# Fitting a nanobody to translation initiation factor 1A

The surface covered by this nanobody, on translation initiation factor 1A from Thermoproteaceae, combines β-strands and their turns with a helix and the C-terminal tail. All structures and binding outcomes described here are computed predictions, not measurements.

Target sequence: MARLRIINFYRSAYCSAMSEFRLPGEGEILGKVIEMLGDGRFKVICADGQIRVARLPGRLRRRLWLKAGDYVIVALWDFDREKGDIVHKYEKRDVEELKRRGFAEAIEALDSYA

Starting nanobody (VHH, 121 residues): QVQLVESGGGLVQAGGSLRLSCAASGFTFKQIARTWYRQAPGKEREWVAAIFIKNGSTHYADSVKGRFTISRDNAKNTVYLQMNSLKPEDTAVYYCNVIAVDEGKSVYQYWGQGTQVTVSA

Numbering is sequential along each chain, not by an antibody scheme. At the start, the binder's CDR1 lies against target Ser112 and Tyr113, CDR2 spans the strands and helix, and CDR3 meets target Ile34, Ile45 and Ile51. Each variant is made from and compared with the baseline, the best design so far.

## 1. K105R

Lys105, in the binder's CDR3, has no lasting contact with the target. Arginine is predicted to be tolerated, with no gain, so the baseline stays. Arg105 only grazes target Ala68, probably too lightly to matter.

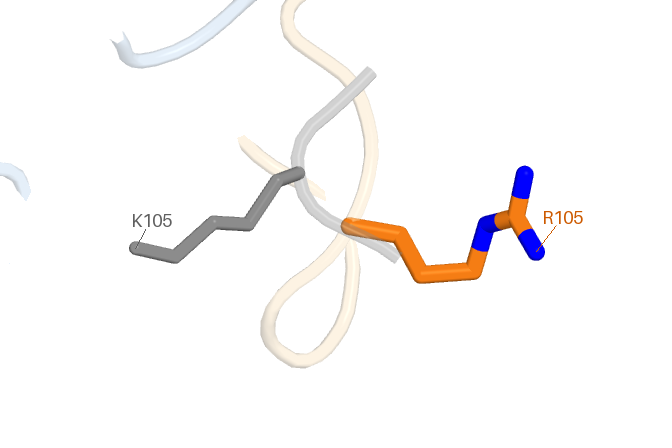
K105R with the old binder laid onto the new pose, old side chain gray and new orange; target residues, otherwise blue, are too distant to appear. Dashes in these pictures mark polar contacts in a single prediction; a bond that most other predictions lack is treated as absent in the text.

## 2. I53V

Ile53 in CDR2 also lacks a consistent target partner. The valine variant scores about level with the baseline and is not adopted. Val53 stays clear too, so the missing carbon apparently costs little in this pose.

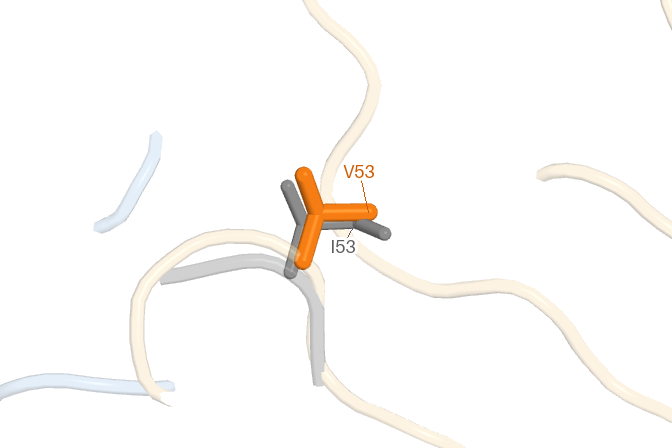
I53V with the old binder laid onto the new pose and no target residue near enough to draw.

## 3. I32K

Ile32 in CDR1 just brushes target Ala109. Lysine gives a poorer predicted binder and is dropped. The model cannot place this variant reliably, but a charge may be unwelcome beside this largely nonpolar patch.

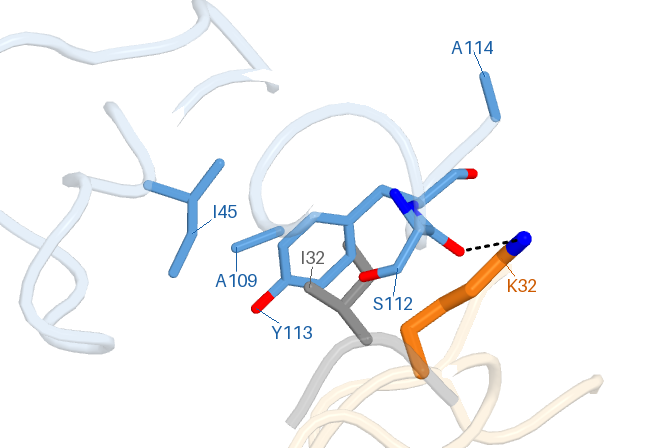
I32K with target Ile45, Ala109, Ser112, Tyr113 and Ala114.

## 4. F52G

Phe52 in CDR2 rests against target Ile45, Ala47, Gly49, Ala109 and Leu110. With glycine here, the design scores below the baseline, which stands. No dependable pose emerges, plausibly because the ring that bridges strands and helix is gone.

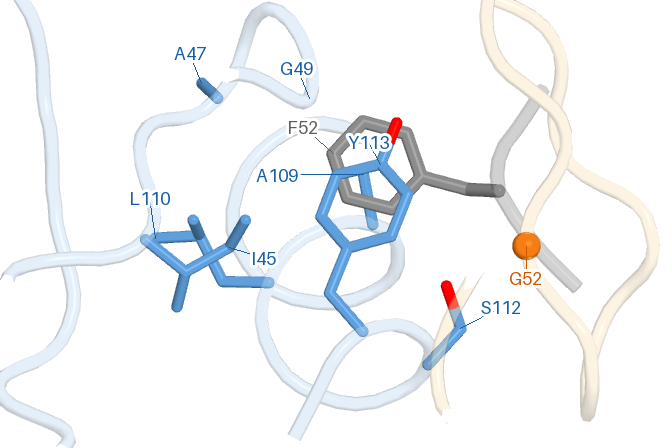
F52G with target residues including Ile45, Ala47, Gly49, Ala109 and Leu110.

## 5. V107M

Val107 in CDR3 sits against target Ile34. Mutation to methionine is predicted to be damaging and is not kept. The variant's placement is uncertain, so contacts offer no explanation; a long, flexible chain may fit less well than a compact, branched one.

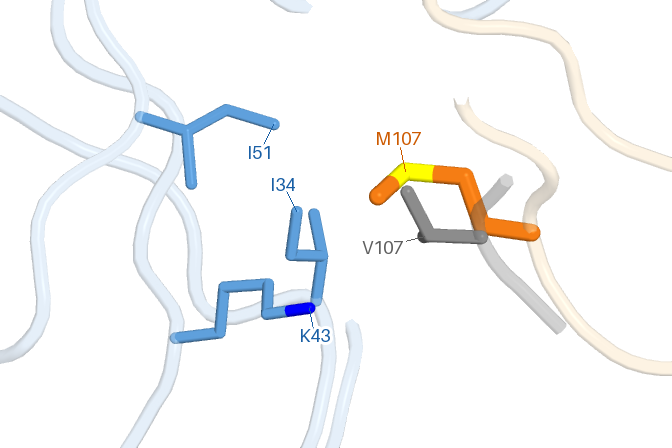
V107M laid onto the earlier design's pose, with target Ile34, Lys43 and Ile51.

## 6. V107I

The same binder valine, beside target Ile34, now becomes isoleucine. This variant scores far above the baseline and takes its place.

Ile107 keeps target Ile34 and also reaches Ala68. Elsewhere, binder Gln31 gains a backbone-to-backbone hydrogen bond with target Tyr113, framework Tyr37 bonds to the backbone of target Ile51, and binder Lys54 settles against Tyr113. Isoleucine retains valine's β-branch while adding one carbon, which may fill a small gap and help seat the whole interface.

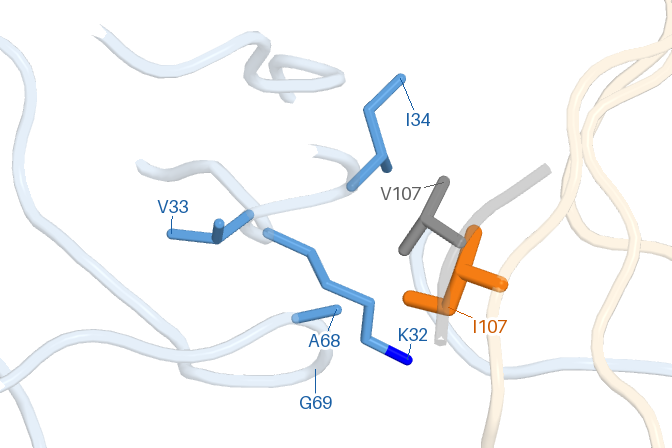
V107I with the old binder laid onto the new pose, near target Lys32, Val33, Ile34, Ala68 and Gly69.

## 7. I32L

In the new baseline, binder Ile32 contacts target Leu110 and Ser112. Its isomer leucine is far inferior by the score and is discarded.

Leu32 touches target Ile45 and Leu110, while several links to the tail disappear: binder Lys30 leaves Ser112, Gln31 loses its backbone bond to Tyr113, and Ile53 parts from that tyrosine. Moving the branch point seems to disturb how CDR1 lies along the tail.

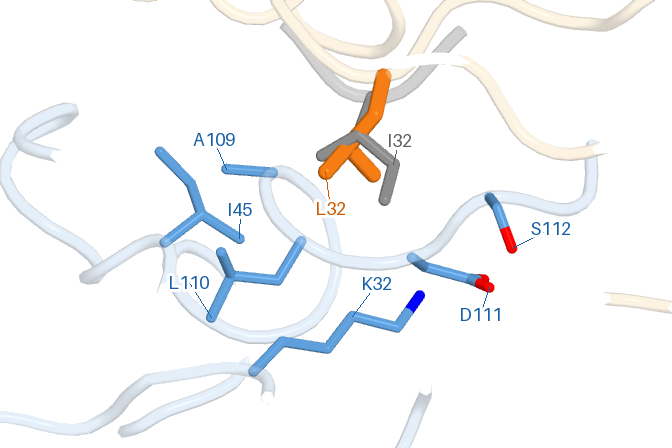
I32L with target residues including Ile45, Leu110 and Ser112.

## 8. I53V

Binder Ile53, which now leans on target Tyr113, is shortened to valine. By the model, the variant is far less likely to bind, and the baseline holds.

Val53 still meets Tyr113. Binder Lys54 loses its packing against target Asp111, while binder Ile107 picks up target Lys32. These modest changes do not readily explain so large a drop.

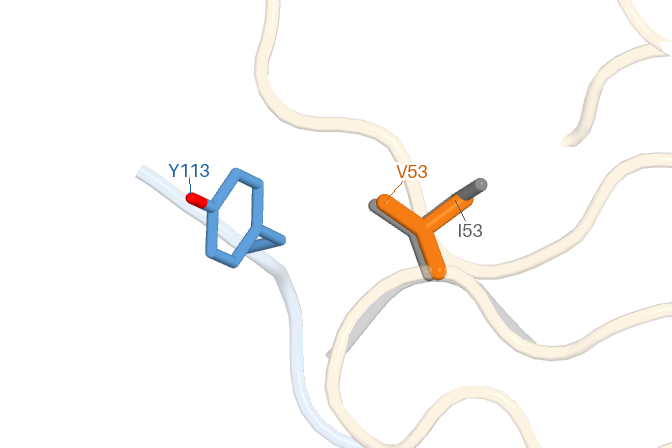
I53V beside target Tyr113.

## 9. F52L

Leucine replaces binder Phe52, the ring lying between target Ile45, Ala47 and Gly49 and the helix residues Ala109 and Leu110. The result is a far poorer predicted binder and is set aside. Its pose is unresolved, suggesting that a smaller, nonaromatic group cannot stand in for the ring.

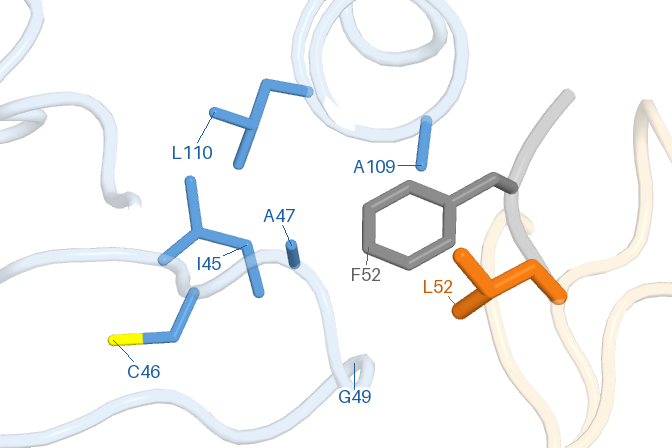
F52L with target Ile45, Cys46, Ala47, Gly49, Ala109 and Leu110.

## 10. Q31S

Gln31 in CDR1 is hydrogen-bonded to target Tyr113, backbone to backbone. Serine is predicted to be advantageous, and the baseline becomes Q31S/V107I.

Ser31 makes the same bond, so the contacts do not account for the gain. Perhaps a short side chain is easier to accommodate where the main chain does the work.

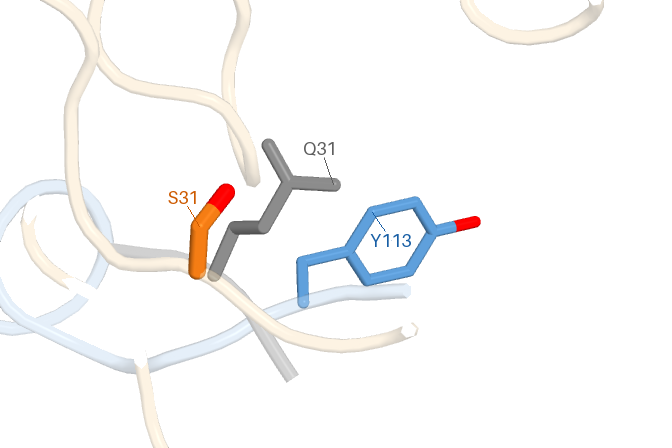
Q31S beside target Tyr113.

## 11. I107F

Binder Ile107, in contact with target Ile34 and Ala68, is enlarged to phenylalanine. The variant scores far below the baseline, so isoleucine stays.

The ring keeps both partners and adds target Lys32 and Gly69. However, binder Tyr37 loses its bond to target Ile51, and binder Gln109 loses both its packing against target Ile34 and its hydrogen bond to Glu35. The bulk probably pushes neighbouring parts of the interface apart, outweighing any local gain.

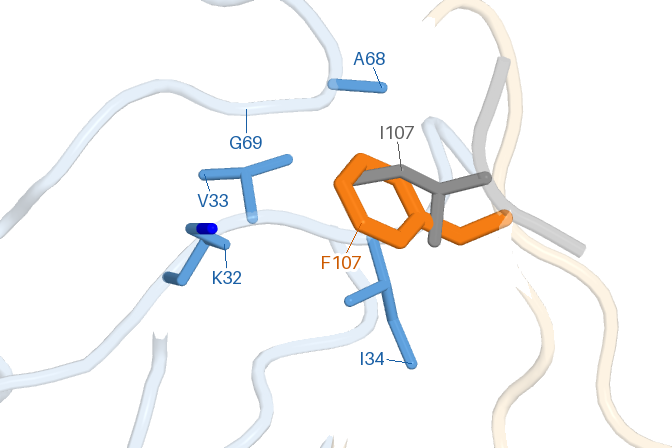
I107F with target Lys32, Val33, Ile34, Ala68 and Gly69.

## 12. K105R

Binder Lys105, still without a regular target partner, again becomes arginine. The score is essentially unchanged, and lysine is retained. Arg105 forms no persistent contact either, as expected for a position outside the interface core.

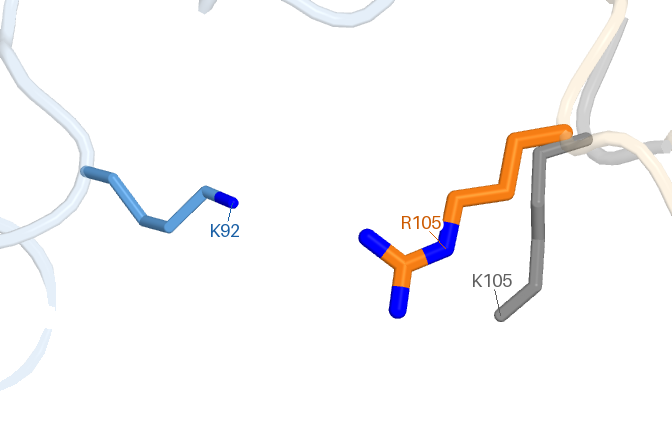
K105R with target Lys92.

## 13. F52W

Tryptophan replaces binder Phe52 on the patch formed by target Ile45, Ala47, Gly49, Ala109 and Leu110. The mutation is predicted to be very damaging and is rejected.

Trp52 keeps these partners and adds a hydrogen bond to the Ala47 backbone, but the pose shifts. New contacts form, including a bond from binder Lys30 to the backbone of target Ser112. Meanwhile binder Lys30, Ser31 and Ile32 lose their respective links to target Ala114, Tyr113 and Leu110. The larger ring seems to fit only by displacing CDR1.

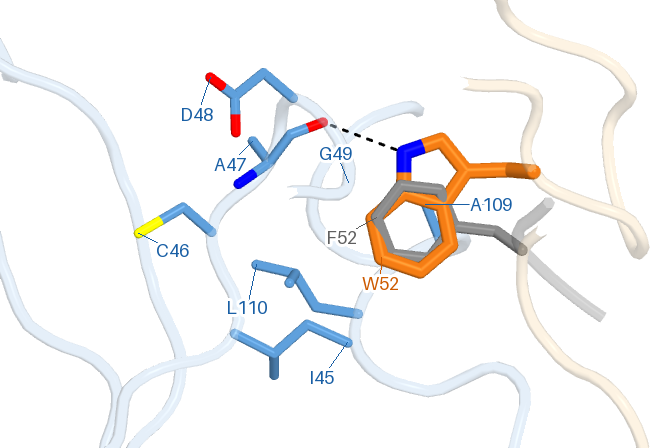
F52W with target residues including Ile45, Ala47, Gly49, Ala109 and Leu110.

## 14. I32L

With Ser31 now next door, binder Ile32, which touches target Leu110 and Ser112, is changed to leucine. This is a much poorer predicted binder than the baseline, which remains.

Leu32 keeps only Leu110. Binder Ser31 and Lys54 lose their contacts with target Tyr113, and binder Gln109 its bond to target Glu35. Both leucine variants break the backbone bond at position 31, suggesting that isoleucine's shape supports it.

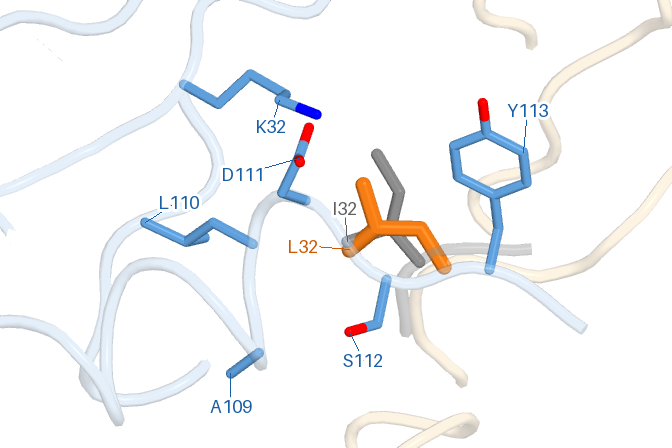
I32L with target residues including Leu110, Ser112 and Tyr113.

## 15. A33V

Ala33 in CDR1 makes no sustained target contact. Valine here leaves the design far less likely to bind, by the model, and is not carried forward.

Val33 reaches target Ile45, and binder Gln109 gains a hydrogen bond to target Lys43. Yet binder Lys30, Tyr37 and Ile53 lose their respective links to target Ala114, Ile51 and Tyr113. Alanine's small size may be what lets the surfaces close together.

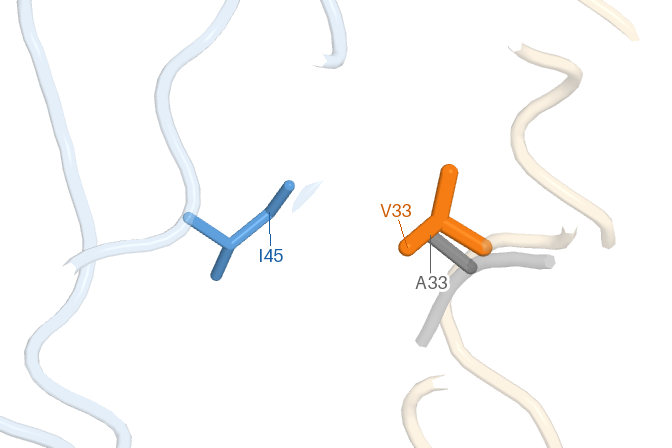
A33V beside target Ile45.

## 16. F52L

Binder Phe52, still bridging the target's strands and helix, becomes leucine in the Q31S/V107I baseline. The variant is far inferior by the score, and phenylalanine stays.

Leu52 touches target Ile45, Gly49 and Ala109 but misses Ala47 and Leu110. Binder His59 gains contacts with target Asp48 and Gly49, while framework Tyr37 and Trp47 lose their hydrogen bonds to the target backbone. Leucine apparently underfills the site.

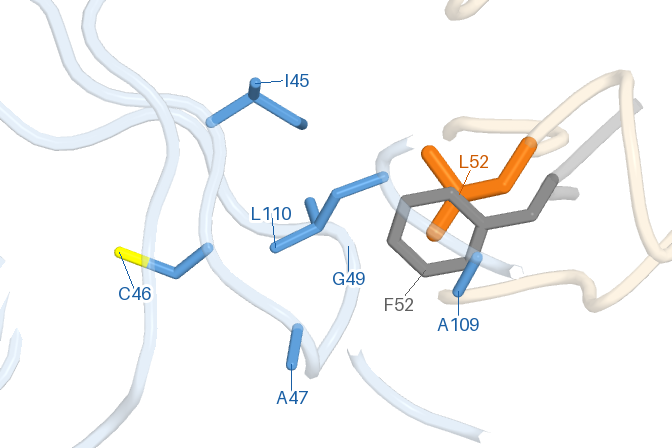
F52L with target Ile45, Cys46, Ala47, Gly49, Ala109 and Leu110.

## 17. I53V

Binder Ile53, against target Tyr113, is trimmed to valine with Ser31 present. The variant scores on a par with the baseline and does not replace it. Val53 preserves the Tyr113 contact, as it does in variant 8, so that contact cannot explain the differing outcomes. The effect may depend on the surrounding sequence or reflect variability in the prediction.

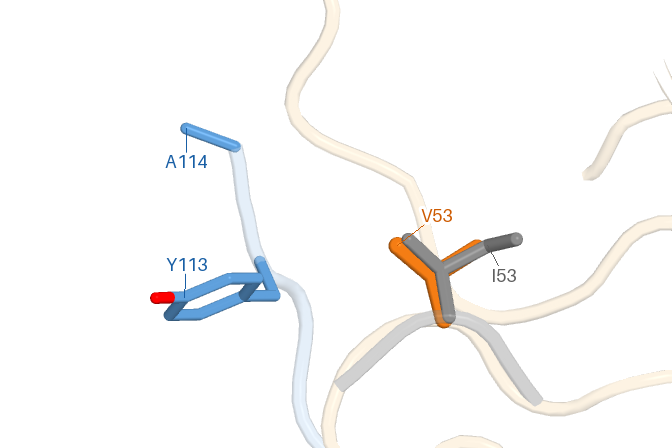
I53V with target Tyr113 and Ala114.

## What this target wants from a binder

The best design is Q31S/V107I, which scores far above the start and has a confidently predicted interface.

Final sequence: QVQLVESGGGLVQAGGSLRLSCAASGFTFKSIARTWYRQAPGKEREWVAAIFIKNGSTHYADSVKGRFTISRDNAKNTVYLQMNSLKPEDTAVYYCNVIAVDEGKSIYQYWGQGTQVTVSA

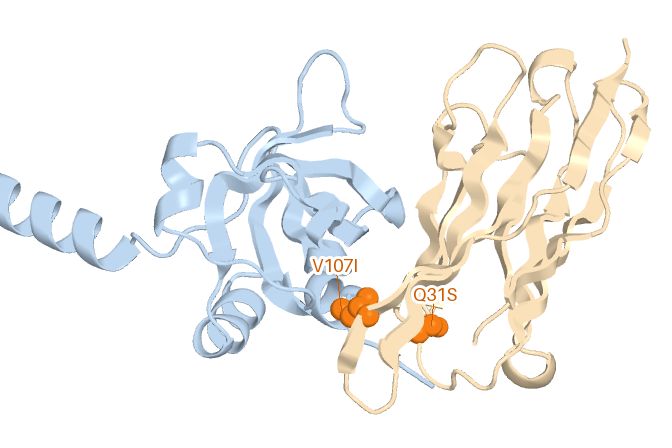
The whole final complex, target pale blue and binder pale orange, with the Q31S/V107I side chains as orange spheres.

The predictions favor closely fitted hydrophobic side chains at three binder positions: phenylalanine at 52, between the target's strands and helix; isoleucine at 107, against target Ile34 and Ala68; and isoleucine at 32, against target Leu110 and Ser112. They also prefer small residues at 31 and 33, serine and alanine respectively. Isoleucine is the safer choice at 53, while 105 accepts lysine or arginine.

Polar contacts surround this core. Binder Ser31, Tyr37 and Trp47 bond to the backbones of target Tyr113, Ile51 and Gly49, respectively. Binder Gln109 bonds to target Glu35, and binder Lys54 forms a salt bridge with target Asp111.

The predictions disfavor lysine or leucine at binder position 32, valine at 33, a smaller or larger residue at 52, and methionine or phenylalanine at 107. They favor added bulk only where the surrounding hydrogen bonds survive.